Designing a nanobody against a YraN family protein

Target, the YraN family protein of Arcanobacterium hippocoleae: MELTTKERTEIAAYTNRELGAWGEDLAVQMLATKGFSILARNWRCRYGEIDIVAFDPQDRAVIAMEVKTRRTVQSGLPEEAITVQKLQRLRILIVAWISAHREECRHLFWNELQVQVIAVDIRGDHYAIRYLREL

Starting nanobody (VHH): EVQLVESGGGLVQPGGSLRLSCAASGGTLSGYPVGWFRQAPGKEREFVAAIFSSSGATAYADSVKGRFTISADNSKNTAYLQMNSLKPEDTAVYYCAKKASDDGLDWGQGTLVTVSS

Here is the predicted structure of the unmutated complex.
Amino acid sequence: MELTTKERTEIAAYTNRELGAWGEDLAVQMLATKGFSILARNWRCRYGEIDIVAFDPQDRAVIAMEVKTRRTVQSGLPEEAITVQKLQRLRILIVAWISAHREECRHLFWNELQVQVIAVDIRGDHYAIRYLREL
Amino acid sequence: EVQLVESGGGLVQPGGSLRLSCAASGGTLSGYPVGWFRQAPGKEREFVAAIFSSSGATAYADSVKGRFTISADNSKNTAYLQMNSLKPEDTAVYYCAKKASDDGLDWGQGTLVTVSS
Repeated sequence: MELTTKERTEIAAYTNRELGAWGEDLAVQMLATKGFSILARNWRCRYGEIDIVAFDPQDRAVIAMEVKTRRTVQSGLPEEAITVQKLQRLRILIVAWISAHREECRHLFWNELQVQVIAVDIRGDHYAIRYLREL
Repeated sequence: EVQLVESGGGLVQPGGSLRLSCAASGGTLSGYPVGWFRQAPGKEREFVAAIFSSSGATAYADSVKGRFTISADNSKNTAYLQMNSLKPEDTAVYYCAKKASDDGLDWGQGTLVTVSS
């Protein structure tokens, strides 16, 4: 996917925090085009945090998601192992989230809890959004 | 600090049942998300089930849904995994995990389940 000239200029000046927020916004936009509803962003509890909680109406799934954004794509990075660790944590943490939000979610008739990691990789004038493997 | 000890693994025929236990010491399971994971030889550790016992919220992997049930008994500080209709592909070391206060999980040592005729 191609970045506009304005986007390239703004992104070049971003801190790591701003870049993460930009990548999260992109992930939310992509999820919306897939027909997902966004239930929460940047939810925190004493056990940790979840970047995005979304609902997939086709699978009737509530999905906890981590978004990772970076400026360089590197083959064979240890990030695959770190991604597995993050998915394991999200698998545990989603039950805390649904417990705290049971009333808000009853009208969805959800029947499944899922986890996902989304990678946003920037290369010069382009970016790519990848779904990392569900575990 | 928190120690998790799994038990209840063993050899069972296809179609059989086992109940795994995860006993905690040095801390409580109540008020924390708790899960079961499994790892077959040469494979990545995979999610099986999770529970938040204060609300009863549960999650299951698709491969075990309808066959496995996670539960907890807070008075015994123990989580359970009831495994029914066992298949050879359920053969794995089963691990209990609790969400730690940092970014990690506290893991047990594992209990081996072998499903074989």

The site centres on a helical stretch of the target, where nonpolar I92, V95 and A96 lie among Q88, R89, R91, S99 and R102. Target loop residues R46 and Y47 and strand residues E112 and L113 also take part. Numbering runs sequentially along each chain, not by an antibody scheme. Nothing here is measured: all structures and effects on binding are computed. Each step makes two swaps in the baseline, the best binder so far.

1. Problem: What do P33->L/A57->S, in CDR1 and CDR2, do? Solution: The pair is predicted to be severely damaging. Binder P33 rests against target Y47 and I92, while A57 only grazes the helix. The variant cannot be placed reliably, so its contacts offer no explanation.

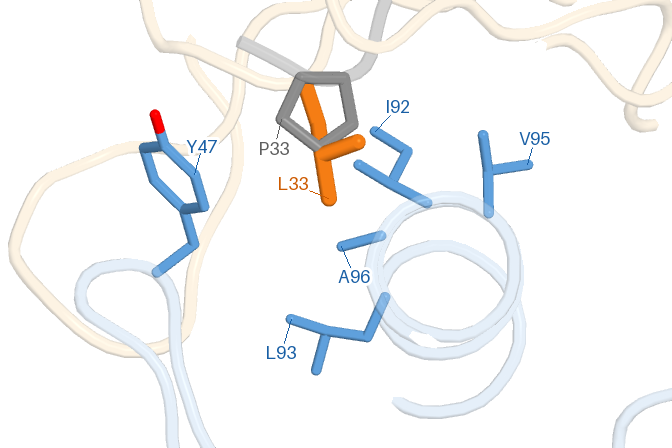
P33->L beside target Y47, I92 and A96, with the old side chain gray, the new one orange and target residues blue. Throughout, dashed lines are the polar contacts of just the one model drawn; the text goes by what most predictions agree on, which may be fewer bonds.

2. Problem: How does Y32->Q/S55->G, in CDR1 and CDR2, fare? Solution: It comes out ahead in the prediction and becomes the baseline. Glutamine lies against target Y47, as tyrosine did. Glycine gives up hydrogen bonds to target S99 and R102, and binder K99 loses one to the target Y47 backbone. Binder P33 gains target A96, but the contacts do not clearly explain the improvement.

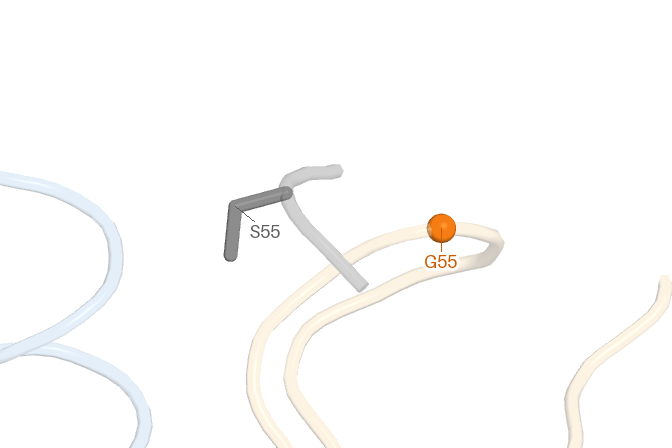
S55->G, with the old binder laid onto the new pose and no target residue near enough to draw.

3. Problem: What follows from G35->L/L105->N, in CDR1 and CDR3? Solution: These swaps are predicted to be very harmful, and no dependable complex emerges. In the baseline, L105 covers target Q88 and I92, and G35 just reaches I92. Polar asparagine may cover that isoleucine poorly, or the new leucine may lack room.

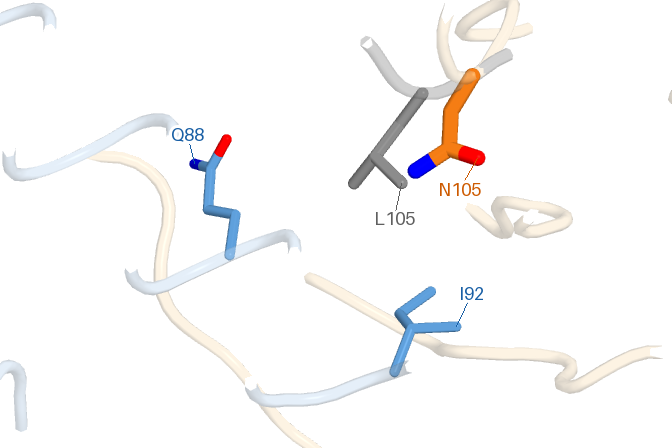
L105->N laid onto the earlier pose, with target Q88 and I92.

4. Problem: What is the effect of K99->V/S101->T, both in CDR3? Solution: The change is predicted to be beneficial and is carried forward. Lysine contacted only target Y47, whereas valine also meets I92 and L93, suggesting that a compact nonpolar group suits this patch. Binder T101 makes no lasting contact. The backbones of binder D102 and G104 gain hydrogen bonds to target R89, while G31 loses its bond to target R46.

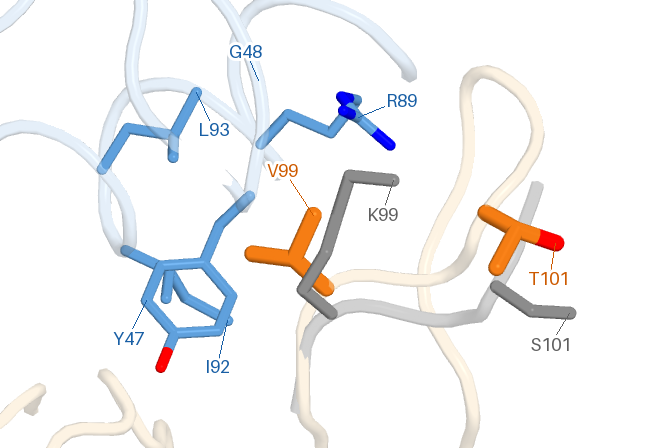
K99->V/S101->T with target Y47, R89, I92 and L93.

5. Problem: How does P33->L/F52->S, in CDR1 and CDR2, compare with the baseline? Solution: It comes out behind in the prediction. Leucine keeps proline's partners and adds target L93. Serine, however, only skims target V95 and S99, where the phenyl ring covered both and A96. Losing that cover is a plausible cost, though leucine may contribute too.

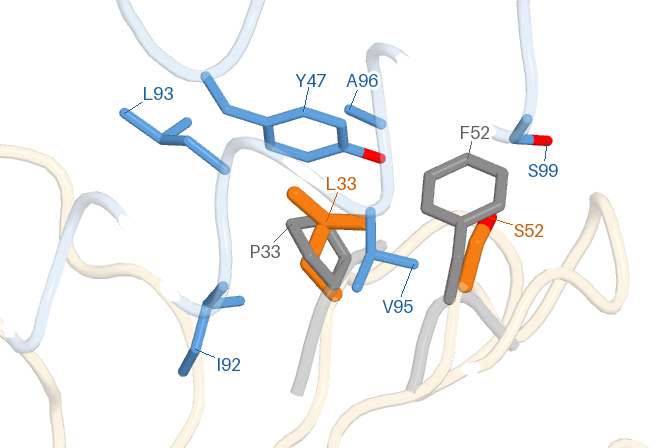
P33->L/F52->S with target Y47, I92, L93, V95, A96 and S99.

6. Problem: What happens with A50->K/D102->N, in CDR2 and CDR3? Solution: This step is predicted to be strongly deleterious, leaving the binding geometry uncertain. Binder A50 sits against target V95, where a long, charged lysine probably fits badly. Binder D102 bonds to target R89 through its backbone, which asparagine could in principle still do.

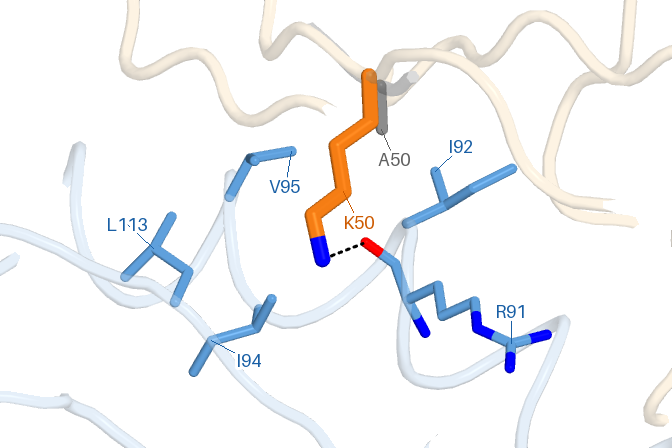
A50->K among target R91, I92, V95 and L113.

7. Problem: Where does G35->S/G56->V, in CDR1 and CDR2, leave the design? Solution: It comes out far behind in the prediction. Serine now contacts target I92 and valine target S99, yet binder F37, A50 and V99 lose target I92, V95 and L93 respectively. Adding side chains at these glycines may disturb the surrounding fit.

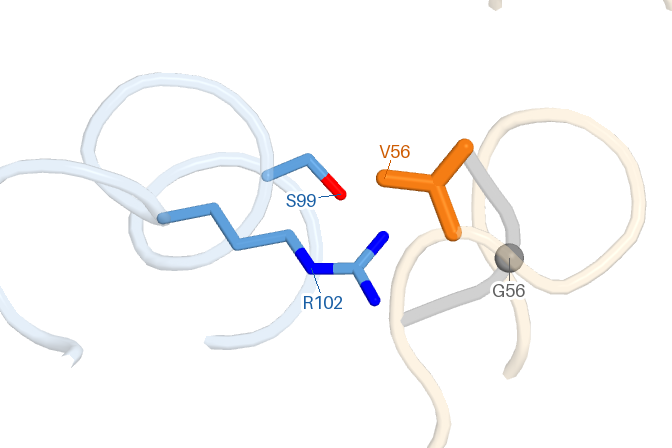
G56->V beside target S99 and R102.

8. Problem: What do the CDR2 swaps A50->F/S54->L bring? Solution: They are predicted to be highly damaging, with no trustworthy placement on the target. Binder S54 hardly reaches target S99, while A50 already meets target V95. As with lysine, the larger side chain at position 50 may simply not fit.

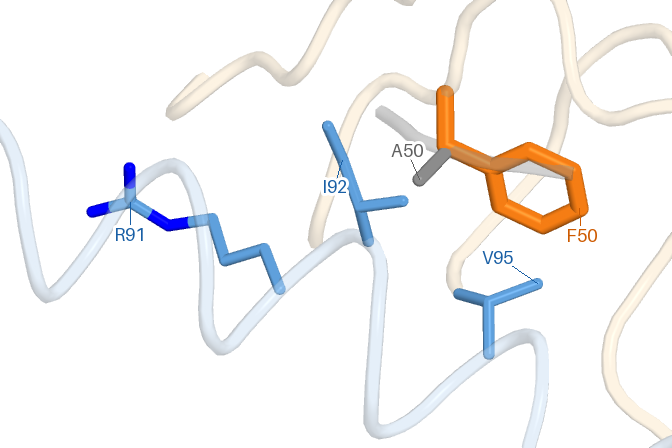
A50->F with target R91, I92 and V95.

9. Problem: What comes of Q32->Y/D102->G, in CDR1 and CDR3? Solution: The pair is predicted to be neutral, so the baseline stays. Tyrosine meets target Y47 as glutamine does, and glycine keeps the backbone hydrogen bond to target R89. That bond needs no side chain, which may be why the aspartate is dispensable here.

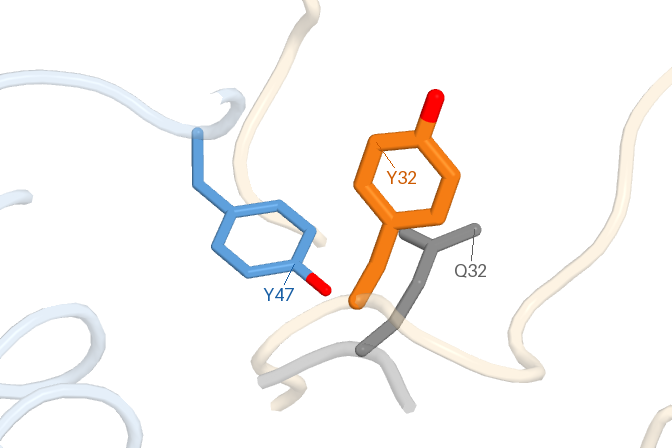
Q32->Y next to target Y47.

10. Problem: How does P33->L/V99->L, in CDR1 and CDR3, turn out? Solution: The combination is predicted to be harmful. Binder L33 adds target V95 and L99 adds target R89. Meanwhile, binder F52 loses target V95 and A96, and A50 shifts from target V95 to I92. The larger residues seem to gain contact at their neighbours' expense.

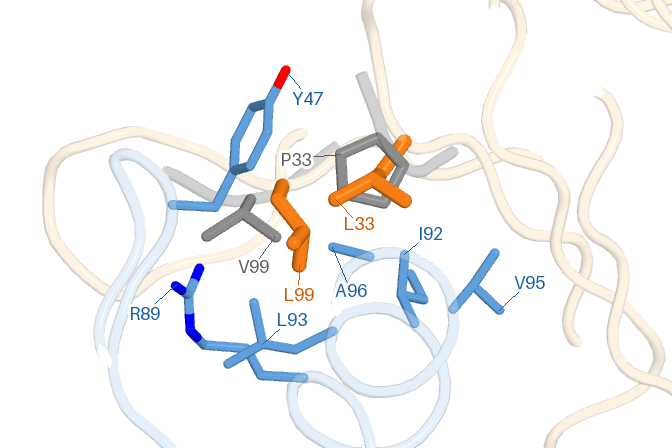
P33->L/V99->L with target Y47, R89, I92, V95 and A96.

11. Problem: What results from A57->T/L105->H, in CDR2 and CDR3? Solution: The variant comes out far behind in the prediction and has no reliable bound model. In the baseline, A57 touches target S99, and L105 spans target Q88, R89 and I92. The more polar histidine may be a poor substitute on that surface, although crowding by threonine is also possible.

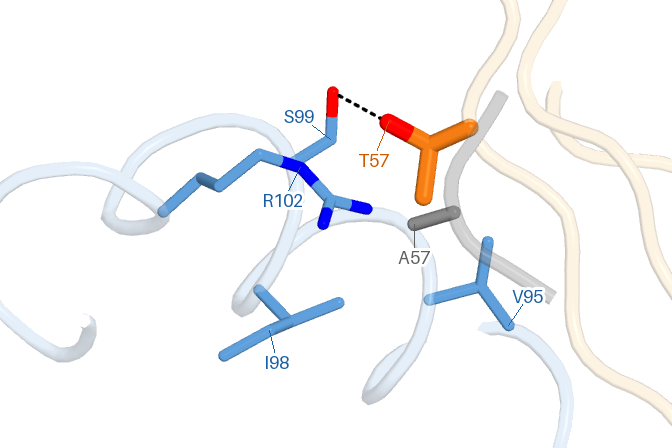
A57->T near target V95, I98, S99 and R102.

12. Problem: What about D103->E/L105->S, both in CDR3? Solution: Together they are predicted to be severely deleterious, and the complex is left unresolved. Binder D103 forms a salt bridge with target K86 in the baseline, and glutamate keeps the charge with a longer reach. Serine removes most of the leucine surface that meets target I92, making it the likelier cause.

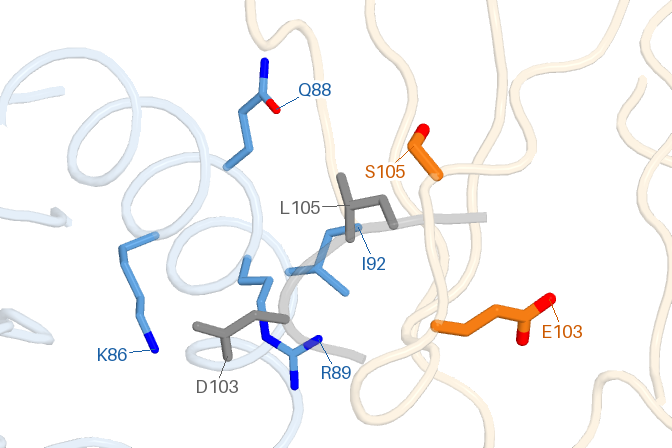
D103->E/L105->S laid onto the earlier pose, with target K86, Q88, R89 and I92.

13. Problem: How does the design respond to G35->T/S54->A, in CDR1 and CDR2? Solution: The swaps are predicted to be very damaging, with no convincing docked arrangement. The original residues only brush target I92 and S99 respectively, so lost contacts explain little. The other swaps at position 35 suggest that glycine's size or backbone freedom matters.

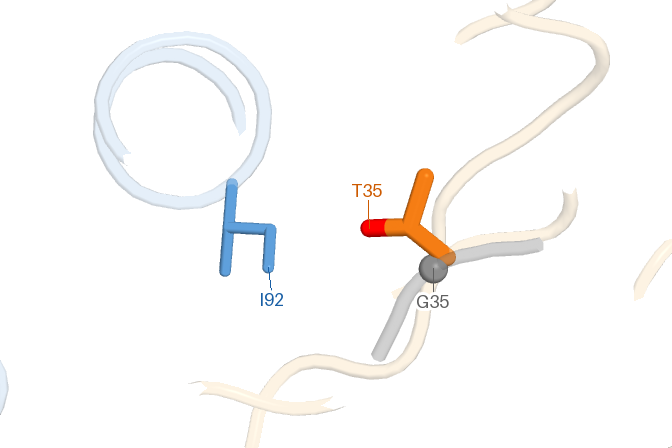
G35->T beside target I92.

14. Problem: What do G35->R/F52->V, in CDR1 and CDR2, change? Solution: This pair is predicted to be strongly harmful, and its contacts cannot be modelled with confidence. Arginine brings bulk and charge near target I92, while valine removes the ring lying across target V95, A96 and S99. Either could be responsible.

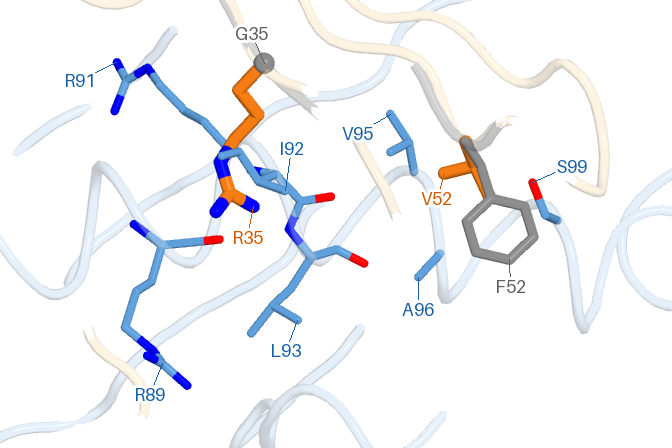
G35->R/F52->V laid onto the earlier pose, with target R89, I92, V95, A96 and S99.

15. Problem: How does G55->S/V99->G, in CDR2 and CDR3, perform? Solution: It is predicted to be deleterious. Serine regains its hydrogen bond to target S99 and keeps the backbone bond to target R102 that G55 makes in this baseline. Glycine at 99 scarcely reaches target Y47 and I92 and loses L93. The lost nonpolar contact probably outweighs any polar gain.

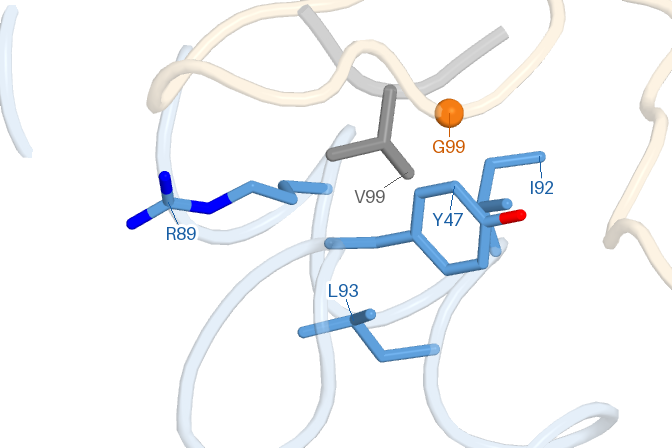
V99->G with target Y47, R89, I92 and L93.

16. Problem: What is the outcome of A50->S/A59->T, both in CDR2? Solution: The swaps are predicted to be advantageous and are kept. Serine stays against target V95 and adds a hydrogen bond to the target R91 backbone, apparently small enough to fit. Threonine retains target L113 and also reaches V95. Binder D103 gains a salt bridge with target R89, as D102 and G104 lose their backbone bonds to it. Neither swap can be credited alone.

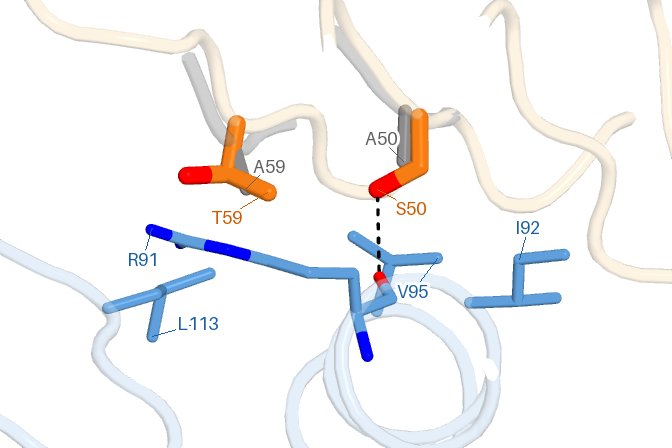
A50->S/A59->T with target R91, I92, V95 and L113.

The best design carries Y32->Q/A50->S/S55->G/A59->T/K99->V/S101->T and comes out far ahead of the start in the prediction. Its sequence is: EVQLVESGGGLVQPGGSLRLSCAASGGTLSGQPVGWFRQAPGKEREFVASIFSSGGATTYADSVKGRFTISADNSKNTAYLQMNSLKPEDTAVYYCAKVATDDGLDWGQGTLVTVSS

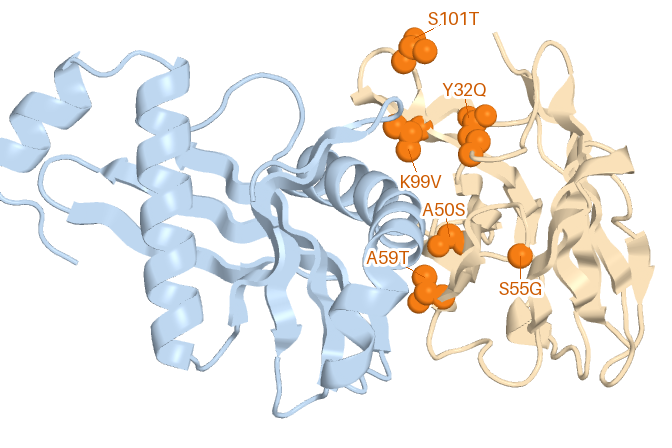
The final complex, with the target pale blue, the binder pale orange and side chains that differ from the start as orange spheres.

The predictions favor a close, largely nonpolar fit over target Y47, I92, L93, V95 and A96. On the binder, this means proline at 33, an aromatic ring at 52, compact valine at 99 and leucine at 105. Small hydroxyl side chains suit binder positions 50 and 59, beside target V95. Framework F37, F47 and W107 add contacts around target Q88 and R91, while binder D103 and K65 pair with target R89 and E112 respectively. Binder positions 32 and 102 appear more permissive.

Because all swaps come in pairs, these preferences are inferences. The predictions disfavor designs with any side chain at 35, bulk at 50, leucine at 33, a small residue at 52, glycine at 99 or a polar residue at 105, as well as new contacts that displace the existing fit on the target helix.